# Shaping a minibinder against an Apibacter thioredoxin

The target is a thiol reductase thioredoxin from Apibacter, possibly one domain of the full protein. The site combines a short strand with neighbouring loops, one of which carries a phenylalanine and a tyrosine side by side.

Target sequence: MKINQFILFICVLCMFSSCRSEKIIVNKKIINTEGEPMLIGRITTDALTSPDFKDWYLKEYDSYIPKKKFINTIRRKAKFYRIEIFLGTWCSDTQEQLPRFLKILDESKFPKKKIDLYALNKNKESFYGEQNQKGITRIPVFIIYKGENEIGRITETPTHETLEEDLYNIFLRK

Starting binder, 66 residues: SEEARRAAERQRYYEEVLPAYAERLRAQGGLSEEEIAQKVAEVARNIERLNFPADGSGYRFVPDNQ

Predicted starting complex, target first:
């Protein structure tokens, strides 16, 4: 087999591999007997724009206007942190706060690779146990890390007037 | 049929998803094979409880699709 034909063969195999089923559980939807859909496990934001979830997601996302004074500081500091988000697509607090928080992160140009989204069922469970040992008793929860250290979290709704103010104050911590 | 899709999806989880998870844990390092097996077993129980709900559980199976 000539070297060029071997390289072409490898490229074709890689294309087929990219078309195969996901080997991790991502964007899984379940439905209760009343017809209510929910997401479980790791998700991407694409799942939130799907027909089952887009109405509440886009409504809050499109209408929310983060306060610029907090965004400027969050943007400058964003590269030093990562964020884990625990949510329930069935939860009214999530439906209100998660789209707002994601808009804050988008306007702050927060690196997407540093944001992890985990959807929980009504018993606050997920497939890979991502919620374990994190003290998740109410949702949504936005947990902010610097390296391996949790430096703060926002639970359900902001303590200050807005989520961006809460996040700003967490970023002022050492 | 739904039964056939359920059986095929369960088989895929056990033959593909769980082994891939075990390999990712091995790649991270720092875990014994026994610790890896325990973590994989926990995920398997979660898959069965959450993705393949029993009749009367209040949930229905939804195929991965598509």
């Amino acid at each position: 087999m000539k070297i060029n034909q071997f390289i072409l063969f490898i490229c074709v195999l890689c294309m087929f591999s990219s078309c195969r089923s996901e080997k991790i559980i991502v964007n899984k939807k379940i439905i209760n007997t009343e017809g209510e859909p929910m997401l479980i496990g790791r998700i991407t934001t694409d799942a939130l724009t799907s027909p089952d979830f887009k109405d509440w997601y886009l409504k809050e996302y499109d209408s929310y206007i983060p306060k610029k004074k907090f965004i400027n500081t969050i943007r400058r500091k964003a590269k030093f942190y990562r964020i884990e988000i625990f949510l329930g697509t069935w939860c009214s607090d999530t439906q209100e706060q998660l789209p707002r928080f994601l808009k804050i992160l988008d306007e702050s140009k927060f690196p997407k690779k540093k944001i992890d989204l985990y959807a929980l069922n009504k018993n606050k469970e997920s497939f890979y146990g991502e919620q374990n040992q994190k003290g998740i008793t109410r949702i949504p929860v936005f947990i902010i890390y610097k390296g391996e250290n949790e430096i703060g979290r926002i639970t359900e709704t902001p303590t200050h007037e807005t989520l961006e103010e809460d996040l700003y104050n967490i970023f002022l911590r050492k | 049929s739904e039964e056939a899709r359920r059986a095929a999806e369960r088989q895929r989880y056990y033959e593909e998803v769980l082994p891939a998870y075990a390999e990712r844990l091995r790649a991270q390092g720092g875990l014994s094979e026994e610790e890896i097996a325990q973590k994989v077993a926990e995920v398997a129980r979660n898959i069965e409880r959450l993705n393949f709900p029993a009749d009367g559980s209040g949930y229905r199976f939804v195929p991965d699709n598509q």

The binder has two helices and a long terminal loop, and every edit is made to the binder. No affinity experiment backs what follows: structures and outcomes alike are computed predictions.

## The terminal loop and the helical face

Is p.Pro53Arg with p.Tyr59Glu worth making? Binder Pro53 has no steady partner, while Tyr59 rests against target Ile30, Asn32 and Met38. Probably not; binding is predicted to fall. No reliable bound arrangement emerges, so we can only infer that a charged glutamate may suit this partly greasy patch poorly.

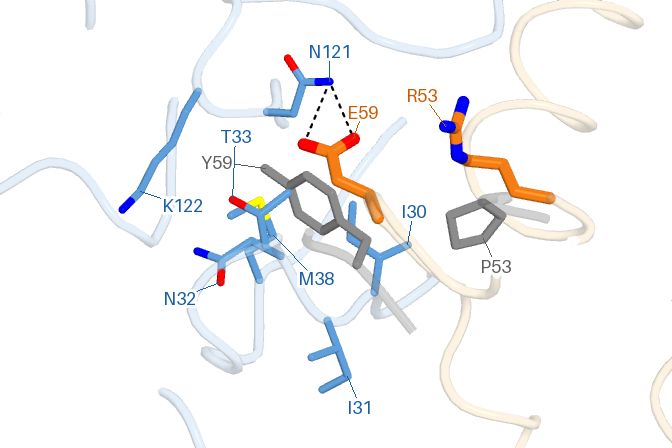
Edits p.Tyr59Glu and p.Pro53Arg near target Ile30, Asn32 and Met38, with old side chains gray, new ones orange and target residues blue. In every panel, a dashed line is a polar contact in that particular model; the discussion ignores those that don't recur across predictions.

What do p.Val17Leu, p.Tyr21Phe and p.Leu50Phe do to binding? In the first helix, Val17 meets target Lys23 and Ile25, and Tyr21 meets target Tyr128; in the second, Leu50 meets target Ser126 and Phe127. Predicted binding becomes stronger, and this design becomes the parent sequence, the base for further edits. The binder shifts: Leu17 reaches target Ile24 and Tyr128, Phe21 keeps its partner, and Phe50 adds target Glu125. Larger hydrophobic side chains may fill the interface better, though no single edit can claim the gain.

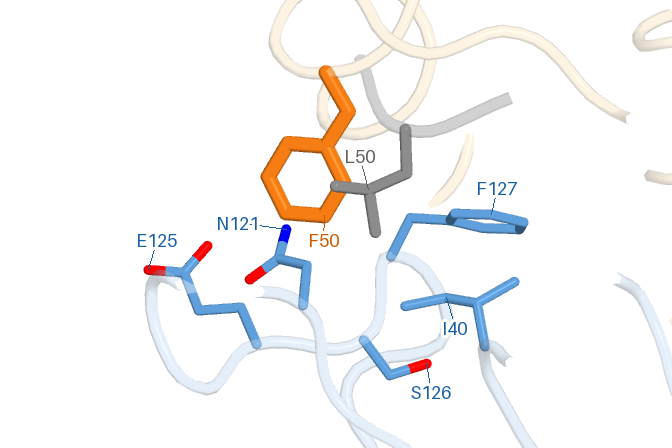
Edit p.Leu50Phe beside target Glu125, Ser126 and Phe127.

Do p.Glu23Gln and p.Tyr59Glu make the binder stickier? First-helix Glu23 hydrogen-bonds to target Ser21, and Tyr59 now also touches target Asn121. No, it is predicted to be far less sticky. The complex cannot be placed with confidence; losing the tyrosine ring is a plausible cause.

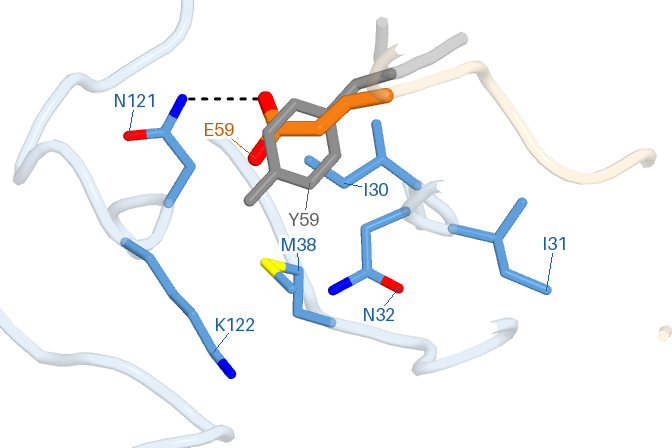
Edit p.Tyr59Glu beside target Ile30, Met38 and Asn121.

Do p.Lys39Arg and p.Pro53Arg improve recognition of the target? Neither Lys39, in the second helix, nor Pro53 has a lasting contact. No, predicted recognition worsens. The binder sits differently, with Arg39 grazing target Pro51 and Arg53 still unpartnered. The contacts do not explain the loss, although proline's rigidity might help shape the loop.

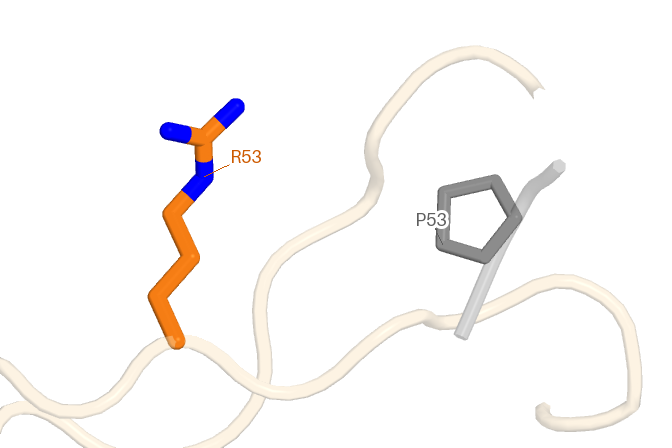
Edit p.Pro53Arg, with the old binder laid onto the new pose and no target residue near enough to draw.

Do p.Pro53Arg, p.Ser57Asn and p.Tyr59Glu leave binding unchanged? Within the binder's loop, Pro53 is unengaged, Ser57 brushes target Thr33, and Tyr59 covers the patch around target Ile30. No, computed binding drops sharply. There is no dependable complex to inspect, but two of these edits recur from earlier losses.

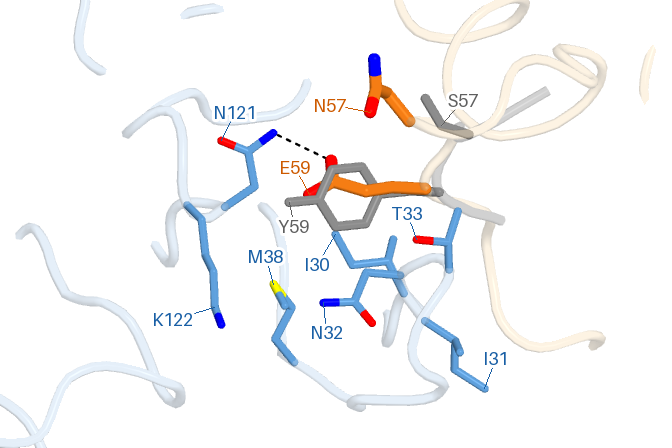
Edits p.Tyr59Glu and p.Ser57Asn near target Ile30, Thr33 and Met38.

Would p.Gly58Tyr with p.Tyr59Gln pay off? Binder Gly58 lightly touches target Ile31 and Thr33, next to the patch under Tyr59. Probably not; a large fall in binding is predicted, again without a trustworthy pose. Glutamine is neutral, so charge may not be the whole problem at position 59, though replacing the flexible glycine could be costly in itself.

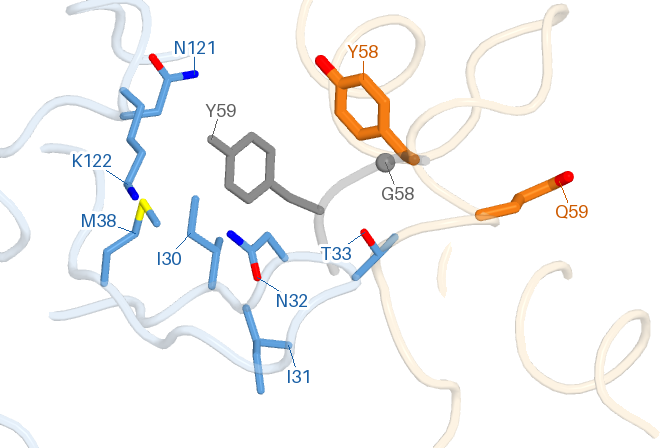
Edits p.Tyr59Gln and p.Gly58Tyr laid onto the earlier pose, near target Ile31, Thr33 and Met38.

What follows from p.Arg24Gln, p.Pro53Arg and p.Tyr59Glu? First-helix Arg24 forms a salt bridge with target Glu22, leans on target Ile25 and lies near the like-charged target Arg42; Pro53 is free and Tyr59 occupies its patch. Modelled binding becomes weaker. Gln24 and Arg53 hold nothing steadily, while Glu59 hydrogen-bonds to target Asn121 but loses target Met38. A polar bond may not repay the lost hydrophobic packing.

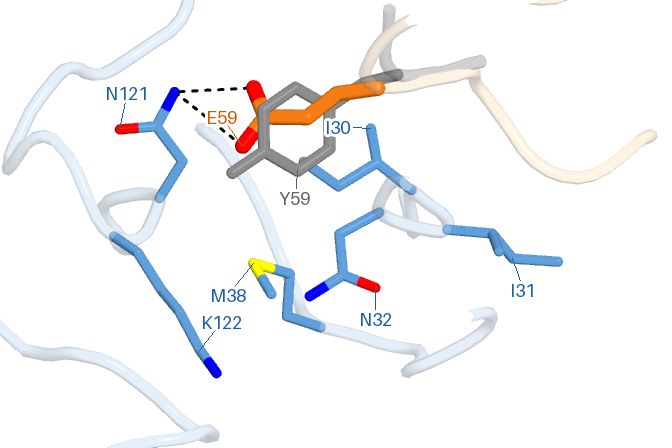
Edit p.Tyr59Glu among target Asn32, Met38 and Asn121.

## Along the target strand and around target Phe127

Is the binder stickier with p.Phe61Leu and p.Gln66Asp? In its loop, Phe61 presses against target Lys28, Ile30 and Phe127, while terminal Gln66 has no regular partner. Yes, it is predicted to be stickier, and both edits join the parent sequence. Leu61 only skims target Lys28, Lys29 and Ile30, Asp66 grazes target Lys23, and binder Tyr13 now reaches target Phe127. Perhaps the smaller residue lets its neighbours settle.

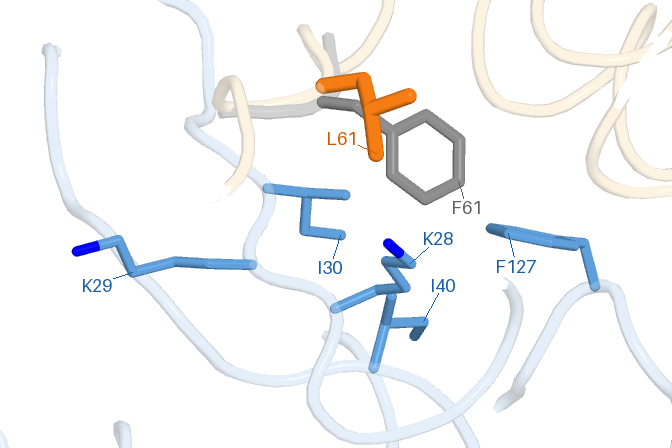
Edit p.Phe61Leu near target Lys28, Ile30 and Phe127.

Do p.Arg49Met, p.Arg60Val and p.Val62Leu confer better recognition? Second-helix Arg49 forms a salt bridge with target Glu125. Arg60 and Val62 bond backbone to backbone with target Ile31 and Lys29, respectively, and Val62 also nestles against that strand. No, predicted recognition is far worse, with no convincing bound structure. The lost charge pair or disturbed strand pairing could be responsible.

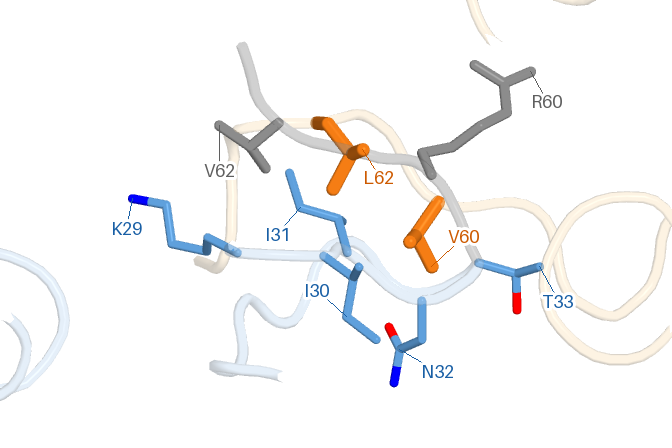
Edits p.Arg60Val and p.Val62Leu laid onto the earlier pose, along target Lys29, Ile30 and Ile31.

Does binding stay the same with p.Arg24Gln and p.Asn51Phe? Binder Arg24 still lies against target Ile25 and near target Arg42, while second-helix Asn51 just reaches target Phe127. No, predicted binding goes up, and the parent sequence takes both edits. In a shifted pose, Phe51 spans target Ile30 and Phe127, Gln24 brushes target Ile24 and Ile25, Glu16 pairs with target Lys28, and Leu17 makes a backbone hydrogen bond to target Tyr128. Added hydrophobic burial and relief of charge repulsion may both contribute.

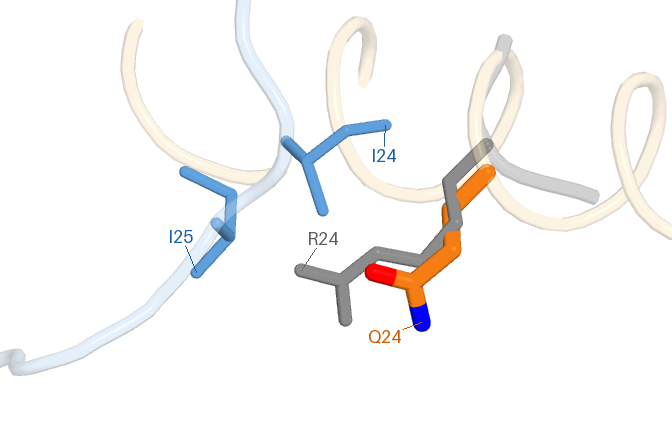
Edit p.Arg24Gln near target Ile24 and Ile25, with the old binder laid onto the new pose.

Are p.Glu23Gln and p.Tyr59Glu worthwhile in this parent sequence? Glu23 now only grazes target Ser21, while Tyr59 contacts target Ile30, Ile31, Asn32 and Met38 and hydrogen-bonds to target Asn121. Probably not; binding is expected to fall. Glu59 keeps the hydrogen bond but gives up the hydrophobic partners, suggesting that the ring matters more than the bond.

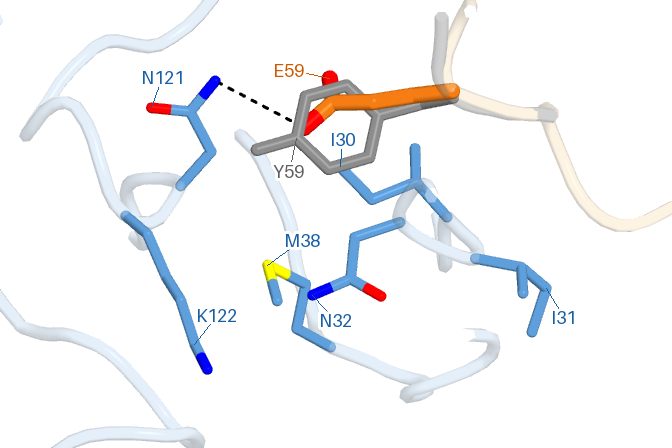
Edit p.Tyr59Glu against target Ile30, Ile31, Met38 and Asn121.

## The first helix and the loop

What consequence do p.Tyr14Phe and p.Ser57Asn have? Binder Tyr14 lies on Ile10 in the target's first helix, and Ser57 skims target Thr33. Essentially none; predicted binding is about the same, and neither edit is kept. Phe14 moves to target Phe6 and Asn57 sits more firmly on target Thr33, apparently an even trade.

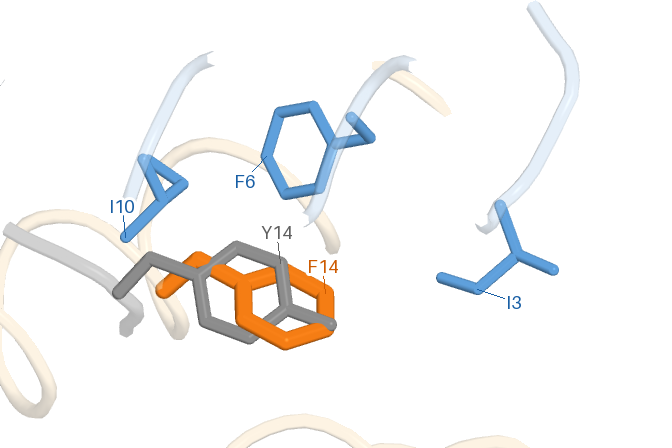
Edit p.Tyr14Phe near target Ile3, Phe6 and Ile10.

Do p.Glu23Gln, p.Tyr59Glu and p.Leu61Phe add stickiness? Glu23 brushes target Ser21, Tyr59 fills its patch, and Leu61 skims target Lys28 through Ile30. No, the modelled binder is far less sticky. Phe61 regains target Phe127, but the binder shifts, breaking the Glu16 salt bridge and the Leu17 hydrogen bond. Only p.Leu61Phe separates this round from the milder loss two rounds ago, which suggests that the bulkier ring disrupts the fit.

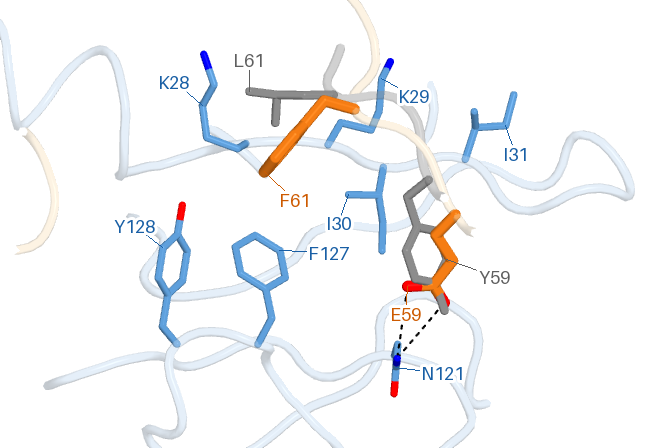
Edits p.Tyr59Glu and p.Leu61Phe near target Lys28, Ile30, Asn121 and Phe127.

Is the target better recognised with p.Arg5Glu and p.Phe21Tyr? Binder Arg5 has no stable contact, and Phe21 rests on target Tyr128. No; predicted recognition is about the same, and the parent sequence stays. Glu5 remains unengaged and Tyr21 keeps the aromatic contact, so either ring seems to serve.

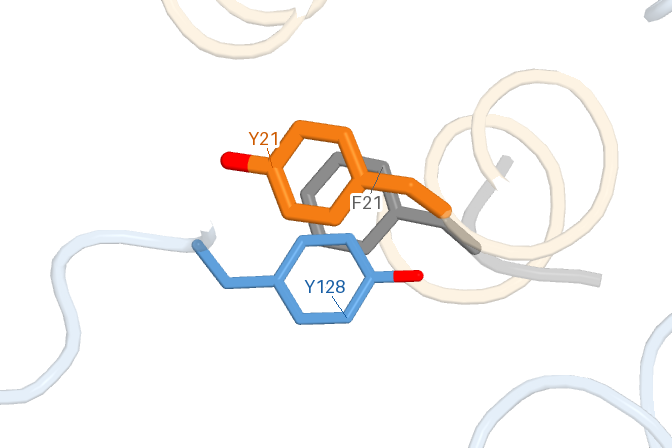
Edit p.Phe21Tyr beside target Tyr128.

Is binding unaffected by p.Leu18Trp and p.Asp66Glu? Binder Leu18 just touches target Cys14, and Asp66 now has no steady partner. No, computed binding goes down. Trp18 only grazes target Ile25 and Glu66 stays free, while Phe50 loses target Ile40 and Tyr59 loses its packing against target Asn121. The large indole may unsettle contacts elsewhere without finding a pocket.

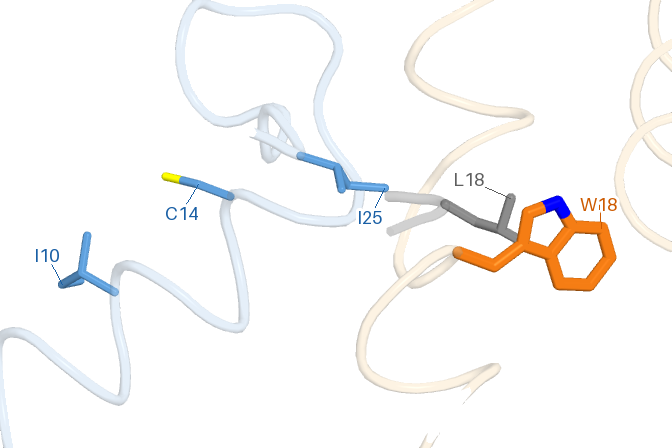
Edit p.Leu18Trp near target Ile10, Cys14 and Ile25.

Is there value in p.Gly58Leu with p.Leu61Ile? Gly58 brushes target Thr33, and Leu61 lightly meets target Lys28 through Ile30. Probably not; binding is predicted to fall steeply. Leu58 gains a backbone hydrogen bond with target Thr33, but Ile61 grazes only target Lys28, and the binder shifts, losing the Glu16 and Leu17 bonds. The loop may need glycine's flexibility, or may tolerate isoleucine's branching poorly.

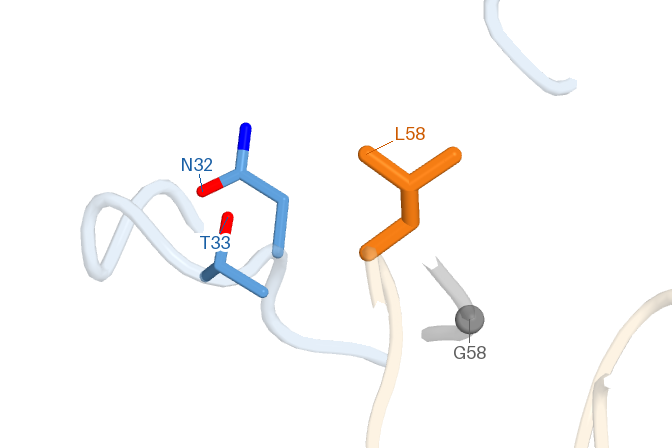
Edit p.Gly58Leu beside target Asn32 and Thr33.

## The second helix

How do p.Ala37Ile and p.Asn46Gln affect binding? Binder Ala37 has no lasting contact, while Asn46 lies against target Phe127 and hydrogen-bonds to its backbone. Hardly at all, by prediction, and neither is carried forward. Ile37 stays free, Gln46 keeps the packing without the bond, and binder Ile47 reaches target Phe127, perhaps compensating.

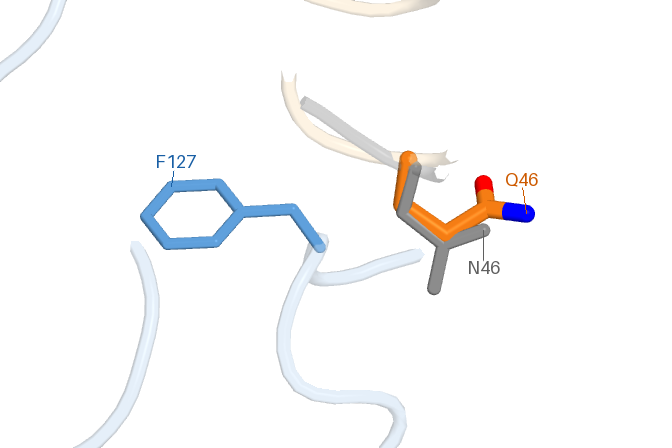
Edit p.Asn46Gln beside target Phe127.

## The whole interface

The best design carries p.Val17Leu, p.Tyr21Phe, p.Arg24Gln, p.Leu50Phe, p.Asn51Phe, p.Phe61Leu and p.Gln66Asp. It is predicted to bind far better than the start, with a confidently modelled interface.

Final sequence: SEEARRAAERQRYYEELLPAFAEQLRAQGGLSEEEIAQKVAEVARNIERFFFPADGSGYRLVPDND

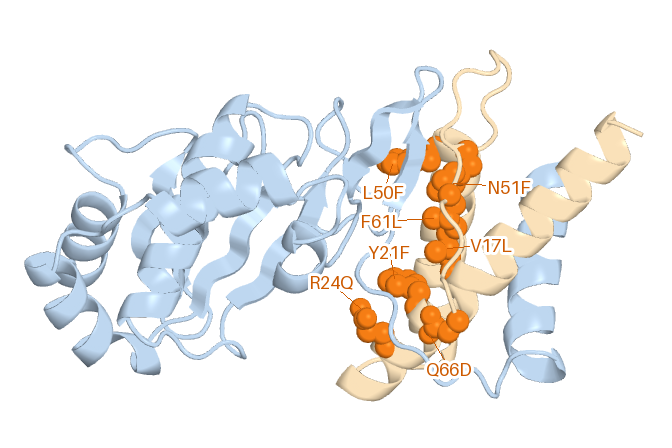
The final complex, with the target pale blue, the binder pale orange and side chains that differ from the start as orange spheres.

What does this target want? The predictions favor a hydrophobic face around target Phe127 and Tyr128, built from binder Leu17, Val43, Phe50, Phe51 and an aromatic ring at position 21. Along the target strand, they favor binder Tyr59 over target Ile30 and Met38, backbone pairing through positions 60 and 62, and acidic residues at 16 and 64 facing target Lys28.

They disfavor glutamate or glutamine at binder position 59, bulk at 18 or 58, phenylalanine at 61, arginine in place of Pro53, and the joint replacement of Arg49, Arg60 and Val62. Because the edits come in groups, most of these preferences are inferences. The most consistent is to keep Tyr59, since every round that replaces it lowers predicted binding.